Researcher: The target is acylphosphatase: MRHFDIQVYGRVQGVGFRFAARKEARKLGLRGWVSNEMDGSVRAAVEGPEDRCYAFIRWCRQGPGYSWVERIEIGEASCRGLGVFSIR

The starting nanobody, numbered sequentially along its chain, is: QVQLVESGGGLVQAGGSLRLSCAASGILDSDDRMAWYRQDPGKQRALVARIVLRIIIGYDDSVKGRFTISRDNAKNTVHLQMNSLKPEDTAVYYCNARLLDTGEDYWGQGTQVTVSS

Structure prediction before any mutation:
């Protein structure tokens, strides 16, 4: 079980990113959340099996639909017992 | 298939440095996991450092701040810079690659690191 903090920069707000992220995270069986940030980025936290977390991070790098991901920042931390993946 | 060849091991005095290199041949994606493991006699291999998805790096607590893993994707090599070496770092070090798509593991032959007092 792993915990990753993810920050996604680019044209990532107002393009359905959070809804697509929730769908993908739940498909992968990951717990956590996703949120729009004041600086225009999207921030997420995921908890789950290492391989599922890597799959979600690769998905974020690609970005959904009409998004345009310029860069991504990843931090690893101890699990916090996050709930069912939700939009914040 | 992936083949891994380690180099850079040897004998060094405590406080010294070594740089291990692992050359990979075959099909290996830049996102695939590469790692260094160590093995002490009679024990299972233990993770020392890994890099995955190009940017996710992890270390065993005993080597944090002293060892640095890096990957040169153009040359398909991974390195372990080992600084401030201690006698307890003495072990055989193995390069490992794990394909993210298949989960297949590949191992090098190992290289001996010996740190004298």
């Amino acid at each position: 079980m792993r915990h990753f903090d993810i920050q996604v920069y680019g044209r990532v707000q107002g393009v359905g990113f959070r809804f697509a992220a929730r769908k993908e995270a739940r498909k992968l069986g990951l717990r956590g959340w996703v949120s729009n940030e004041m600086d225009g980025s999207v921030r997420a936290a995921v908890e789950g099996p290492e391989d599922r977390c890597y799959a979600f991070i690769r998905w974020c790098r690609q970005g959904p639909g009409y998004s345009w991901v310029e860069r991504i920042e990843i931090g690893e931390a101890s699990c916090r017992g996050l709930g069912v993946f939700s939009i914040r | 298939q992936v083949q891994l060849v380690e180099s850079g091991g040897g004998l060094v005095q405590a406080g010294g440095s070594l740089r291990l290199s692992c050359a990979a041949s075959g099909i290996l994606d830049s996102d695939d996991r590469m790692a260094w493991y160590r093995q002490d006699p009679g024990k299972q291999r233990a993770l020392v450092a890994r890099i995955v998805l190009r940017i996710i790096i992890g270390y065993d607590d005993s080597v944090k701040g002293r060892f640095t893993i890096s990957r040169d994707n153009a040359k398909n090599t991974v390195h372990l810079q080992m600084n401030s070496l201690k006698p307890e770092d003495t072990a055989v070090y193995y390069c490992n690659a794990r394909l993210l798509d298949t989960g297949e593991d590949y191992w090098g032959q190992g290289t001996q690191v010996t740190v004298s007092s």

Where does it sit?

Modeller: On a target helix bearing Y54, I57, R58 and R61, and the neighbouring strands. The binder's CDR2 supplies hydrophobic contacts, while its D31 and D101 pair with target arginines. All structures and binding effects here come from computation, not experiment.

Researcher: Would R50Q+L100E+D101A be worth keeping?

Modeller: No, predicted binding declines sharply, and no reliable pose emerges. Binder R50 in CDR2 and D101 in CDR3 formed salt bridges with target E76 and R58, which neutral replacements cannot do. The marginal L100 changes too, so the blame cannot be assigned.

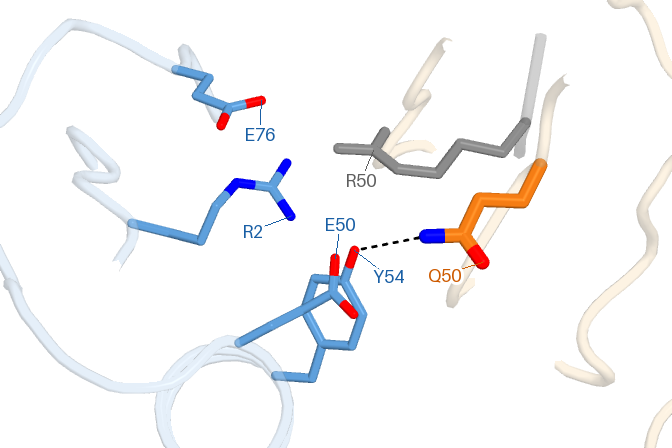
R50Q near target R2, E50, Y54 and E76, with the old side chain gray, the new one orange and target residues blue. Dashes in these pictures mark polar contacts in a single prediction; only those that persist from model to model count as bonds in the text.

Researcher: How does R33L affect the bound state?

Modeller: It is predicted to stabilise it, and becomes the baseline. Neither side chain at this CDR1 position touches the target consistently, and binder R50 loses its bridge to target E76, so the contacts don't explain the gain.

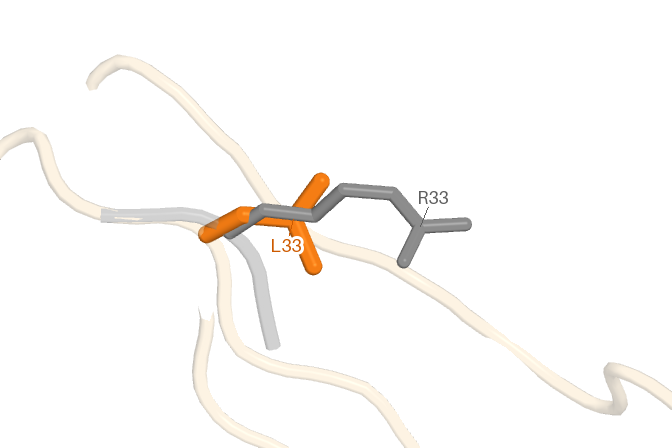
R33L, with no target residue close enough to draw.

Researcher: Does L100M help or harm?

Modeller: It harms predicted binding. The binder's leucine only grazed target Y54 and R58, whereas methionine rests against Y54. That closer contact doesn't account for the decline.

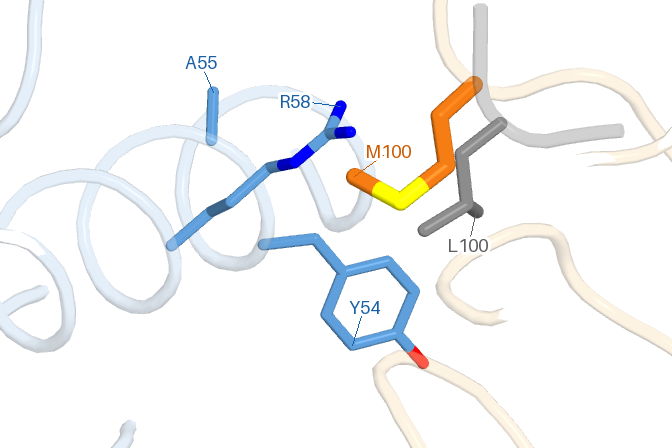
L100M beside target Y54, A55 and R58.

Researcher: Would L53F+I55D+L100M outcompete the baseline?

Modeller: Yes, it is expected to, and all three carry forward. In CDR2, F53 keeps leucine's contacts with target Y54, I57 and R58, while D55 trades packing on target I74 for a salt bridge with R61. The pose shifts: binder L33, R50 and M100 engage target Y54, though binder V52 leaves it and D31 releases target R61. Since L100M alone hurt, the gain probably depends on one or both CDR2 substitutions.

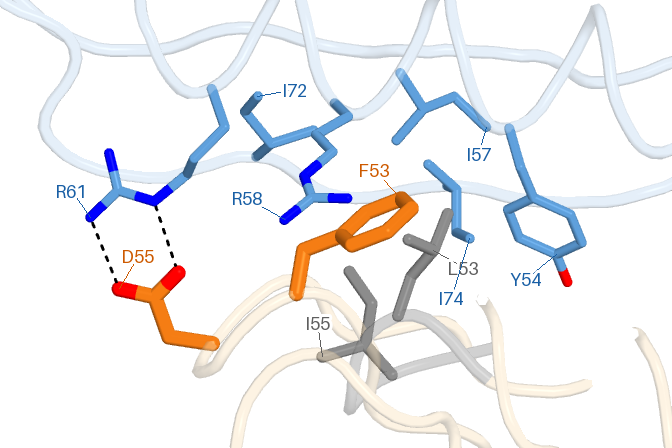
L53F+I55D among target Y54, I57, R58, R61, I72 and I74.

Researcher: Is F53G worth adopting?

Modeller: No, modelled binding falls steeply, leaving no dependable pose. Glycine removes the ring lying against target Y54, I57 and R58 and loosens the backbone, which suggests that ring is an anchor.

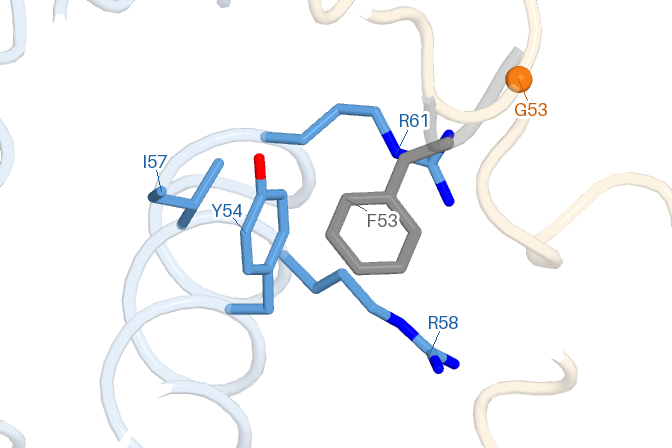
F53G facing target Y54, I57, R58 and R61.

Researcher: What does D31T+R50K+I56P do to the complex?

Modeller: It is predicted to be strongly destabilised, with no credible pose. Binder D31 paired with target R58, while R50 had regained target E76 and hydrogen-bonded to Y54. Threonine lacks the charge and lysine has fewer hydrogen-bond donors. Proline may also distort CDR2 where I56 nestled against target I57, R61, I72 and I74.

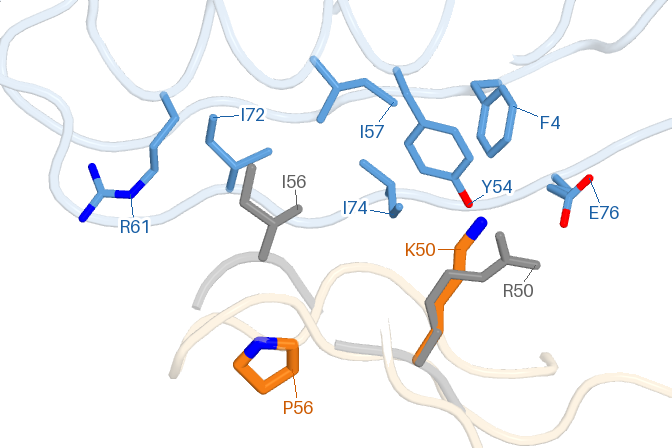
R50K+I56P, overlaid on the earlier pose, near target Y54, I72, I74 and E76.

Researcher: Plainly, does R54Y+G58S+M100I help?

Modeller: It harms predicted binding badly, and the placement becomes uncertain. Binder R54 sat near the like-charged target R61, so removing that charge might seem useful. But binder G58, which skimmed target I74, gains a side chain, and M100 becomes branched beside target Y54. Any of the three could be responsible.

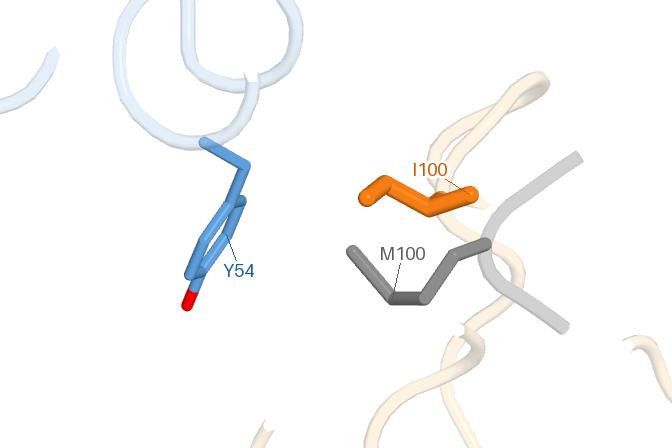
M100I beside target Y54.

Researcher: Could R54D+I57Y+M100F beat the baseline?

Modeller: No, it is expected to lose. Binder D54 only brushes target R61. Binder Y57 keeps the backbone hydrogen bond to target I74, adds one to I72, and contacts R71 and E73. However, binder F100 leaves target Y54 for A55 and R58, and F53 gives up Y54, I57 and R58 for R61. The lost helix packing may outweigh the strand gains.

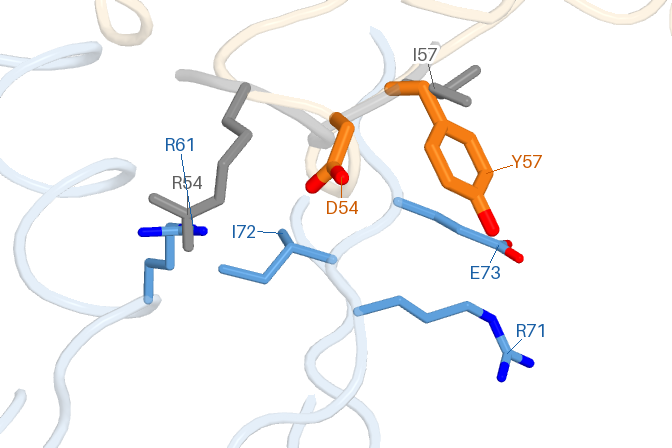
I57Y+R54D near target R61, R71, I72 and E73.

Researcher: Would D31W+R50Y+M100L be worth having?

Modeller: No, computed binding drops heavily, without a trustworthy pose. Aromatics at binder positions 31 and 50 cannot replace the salt bridges to target R58 and E76. Position 100 also reverts to leucine, which earlier made little contact.

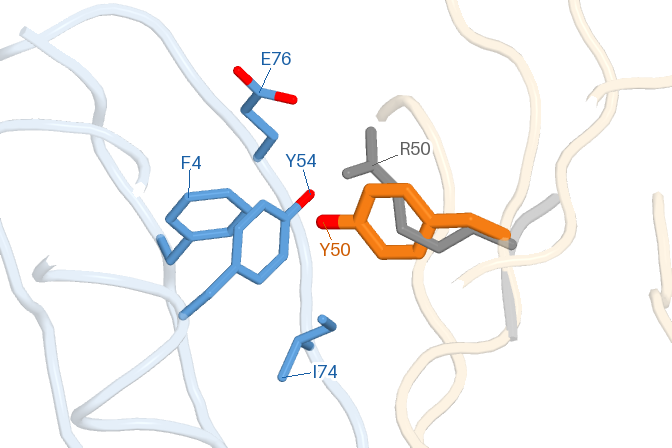
R50Y near target F4, Y54, I74 and E76.

Researcher: How would you characterise F53I+R98N+M100Q?

Modeller: As strongly destabilising in the prediction, with no clear placement. Binder R98 in CDR3 paired with target E50, and asparagine lacks its reach and charge. The other substitutions put a smaller group and a more polar one where binder F53 and M100 met target Y54, possibly adding to the loss.

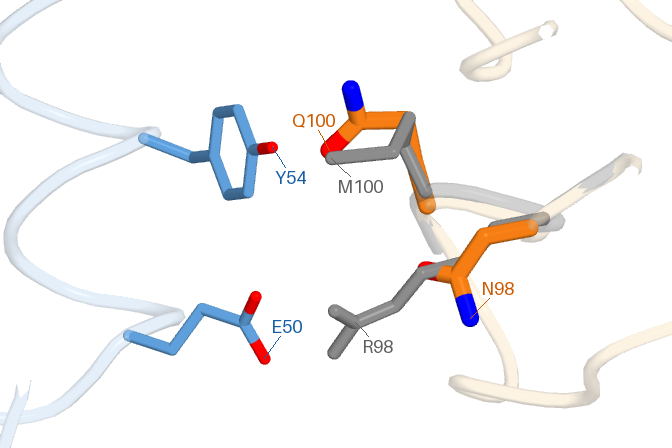
M100Q+R98N, overlaid on the earlier pose, near target E50 and Y54.

Researcher: Is R54Y+I56L+Y59F helpful or harmful?

Modeller: Very harmful to modelled binding, with no convincing pose. Leucine reshapes binder position 56, which sat between the target's helix and strand, while binder Y59 only skirted target I74. R54Y has now featured in two large losses, but never alone.

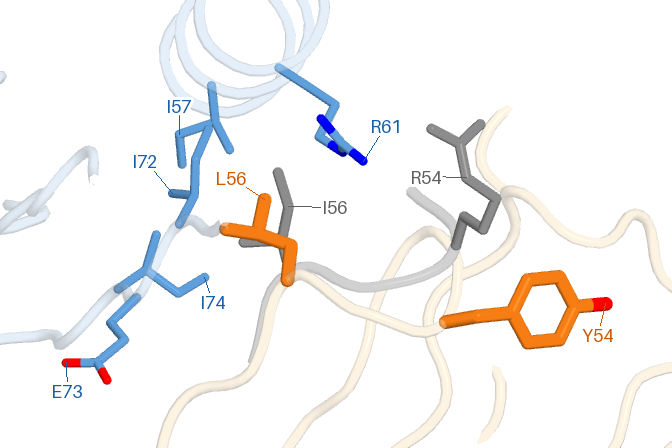
I56L+R54Y, overlaid on the earlier pose, near target I57, R61, I72 and I74.

Researcher: Would L33V+D55Y+I56S win against the baseline?

Modeller: No, it is predicted to lose by a wide margin, and its pose is unresolved. Binder D55 surrenders the charge that paired with target R61, valine may fall short of target Y54, and serine puts a hydroxyl near the target's isoleucines.

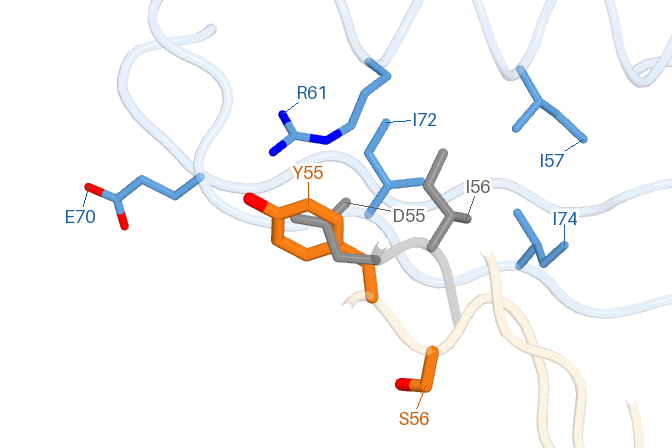
D55Y+I56S, overlaid on the earlier pose, near target I57, R61, I72 and I74.

Researcher: Would I56A+I57R+G103R be worth keeping?

Modeller: Yes, predicted binding improves, making this the baseline. Binder A56 retains only the contact with target I72, but R57 forms backbone hydrogen bonds to both target I72 and I74, where isoleucine bonded only to I74. In CDR3, R103 lies against target D51, whereas glycine made no lasting contact. Closer strand pairing may offset the lost bulk, though no substitution earns individual credit.

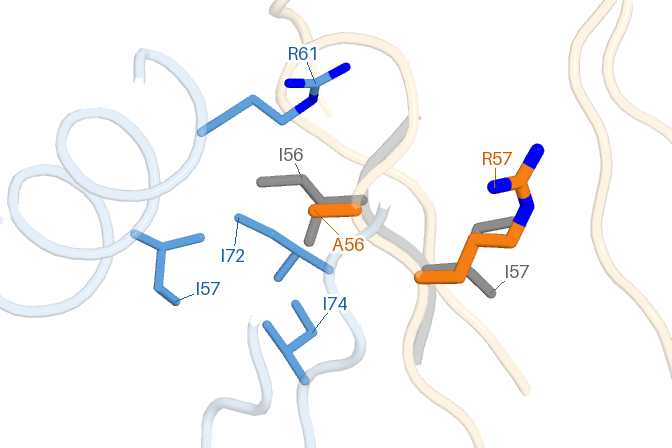
I56A+I57R near target I57, R61, I72 and I74.

Researcher: What is the impact of F53P on the bound state?

Modeller: A large predicted destabilisation, with no reliable pose. The binder's phenylalanine now spans target Y54, I57, R58 and R61. Proline, like glycine, probably cannot cover that surface, and it may also bend the loop.

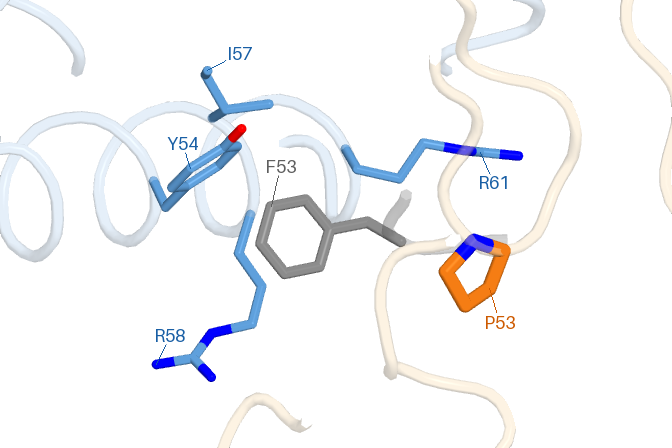
F53P, overlaid on the earlier pose, facing target Y54, I57, R58 and R61.

Researcher: Does D55N+A56P+R98L help or hurt?

Modeller: It hurts computed binding severely, and no pose is dependable. Binder D55 and R98 lose the charges that paired with target R61 and E50, while proline constrains the backbone beside target I72.

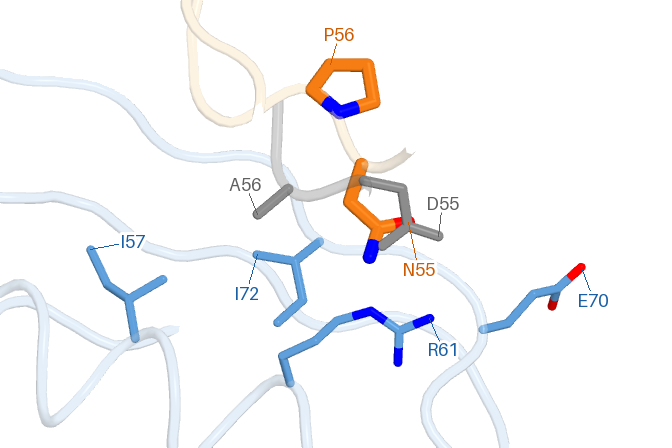
D55N+A56P, overlaid on the earlier pose, near target I57, R61, E70 and I72.

Researcher: Would R103Y outcompete the baseline?

Modeller: Probably not; they are predicted to be evenly matched, so arginine stays. Tyrosine keeps the contact with target D51 and adds Y54, suggesting that positive charge is dispensable here.

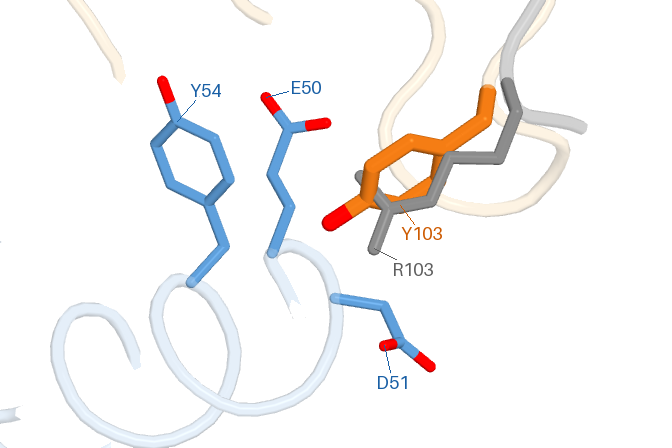
R103Y beside target E50, D51 and Y54.

Researcher: Is L33M+F53D+R57T worth adopting?

Modeller: No, expected binding declines greatly, without a credible pose. Aspartate could complement the target's arginines, but it removes the binder's ring from target Y54 and I57. Binder L33's contact with target Y54 and R57's strand pairing may suffer too.

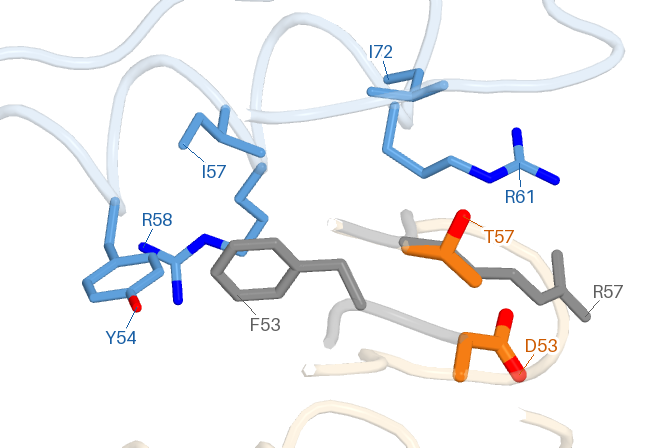
F53D+R57T, overlaid on the earlier pose, near target Y54, I57, R58, R61 and I72.

Researcher: And how does R57T alone affect the complex?

Modeller: It is predicted to destabilise it strongly. The backbone bond to target I74 survives, but the one to I72 goes. At binder position 57, arginine and tyrosine came with both bonds, and isoleucine and threonine with one, so branching next to the backbone may hinder pairing.

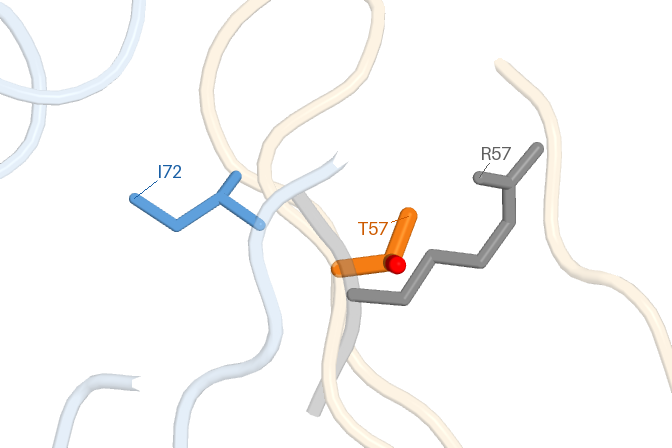
R57T beside target I72.

Researcher: Which design is best overall?

Modeller: The one carrying R33L+L53F+I55D+I56A+I57R+L100M+G103R. It is predicted to bind far better than the start, with moderate confidence in its interface. Its sequence is: QVQLVESGGGLVQAGGSLRLSCAASGILDSDDLMAWYRQDPGKQRALVARIVFRDARGYDDSVKGRFTISRDNAKNTVHLQMNSLKPEDTAVYYCNARLMDTREDYWGQGTQVTVSS

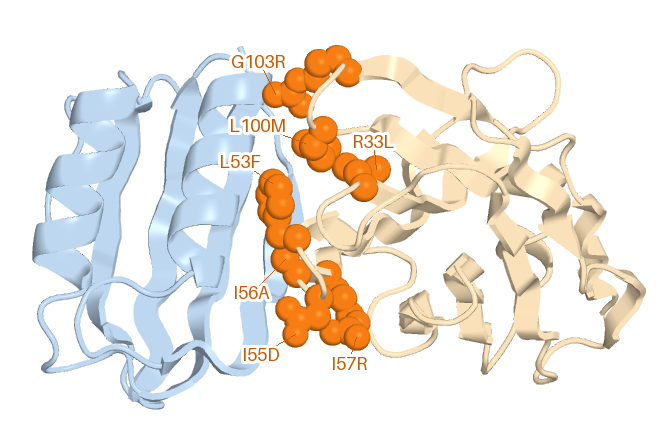
The final complex, with the target pale blue, the binder pale orange and side chains that differ from the start as orange spheres.

Researcher: So what does this target want?

Modeller: The predictions favour a large hydrophobic side chain at binder position 53, covering the target helix, with L33 and M100 against target Y54. They favour arginine at binder position 57, whose backbone pairs with target I72 and I74; alanine suffices at 56 in that setting. Binder 103 accepts arginine or tyrosine.

Around that core, they favour complementary charges: binder D55 with target R61, binder R50 with target E76, and binder R98 with target E50, although these were only changed in combinations. They disfavour glycine or proline at binder 53 and threonine at 57, and probably proline at 56, which likewise never appeared alone.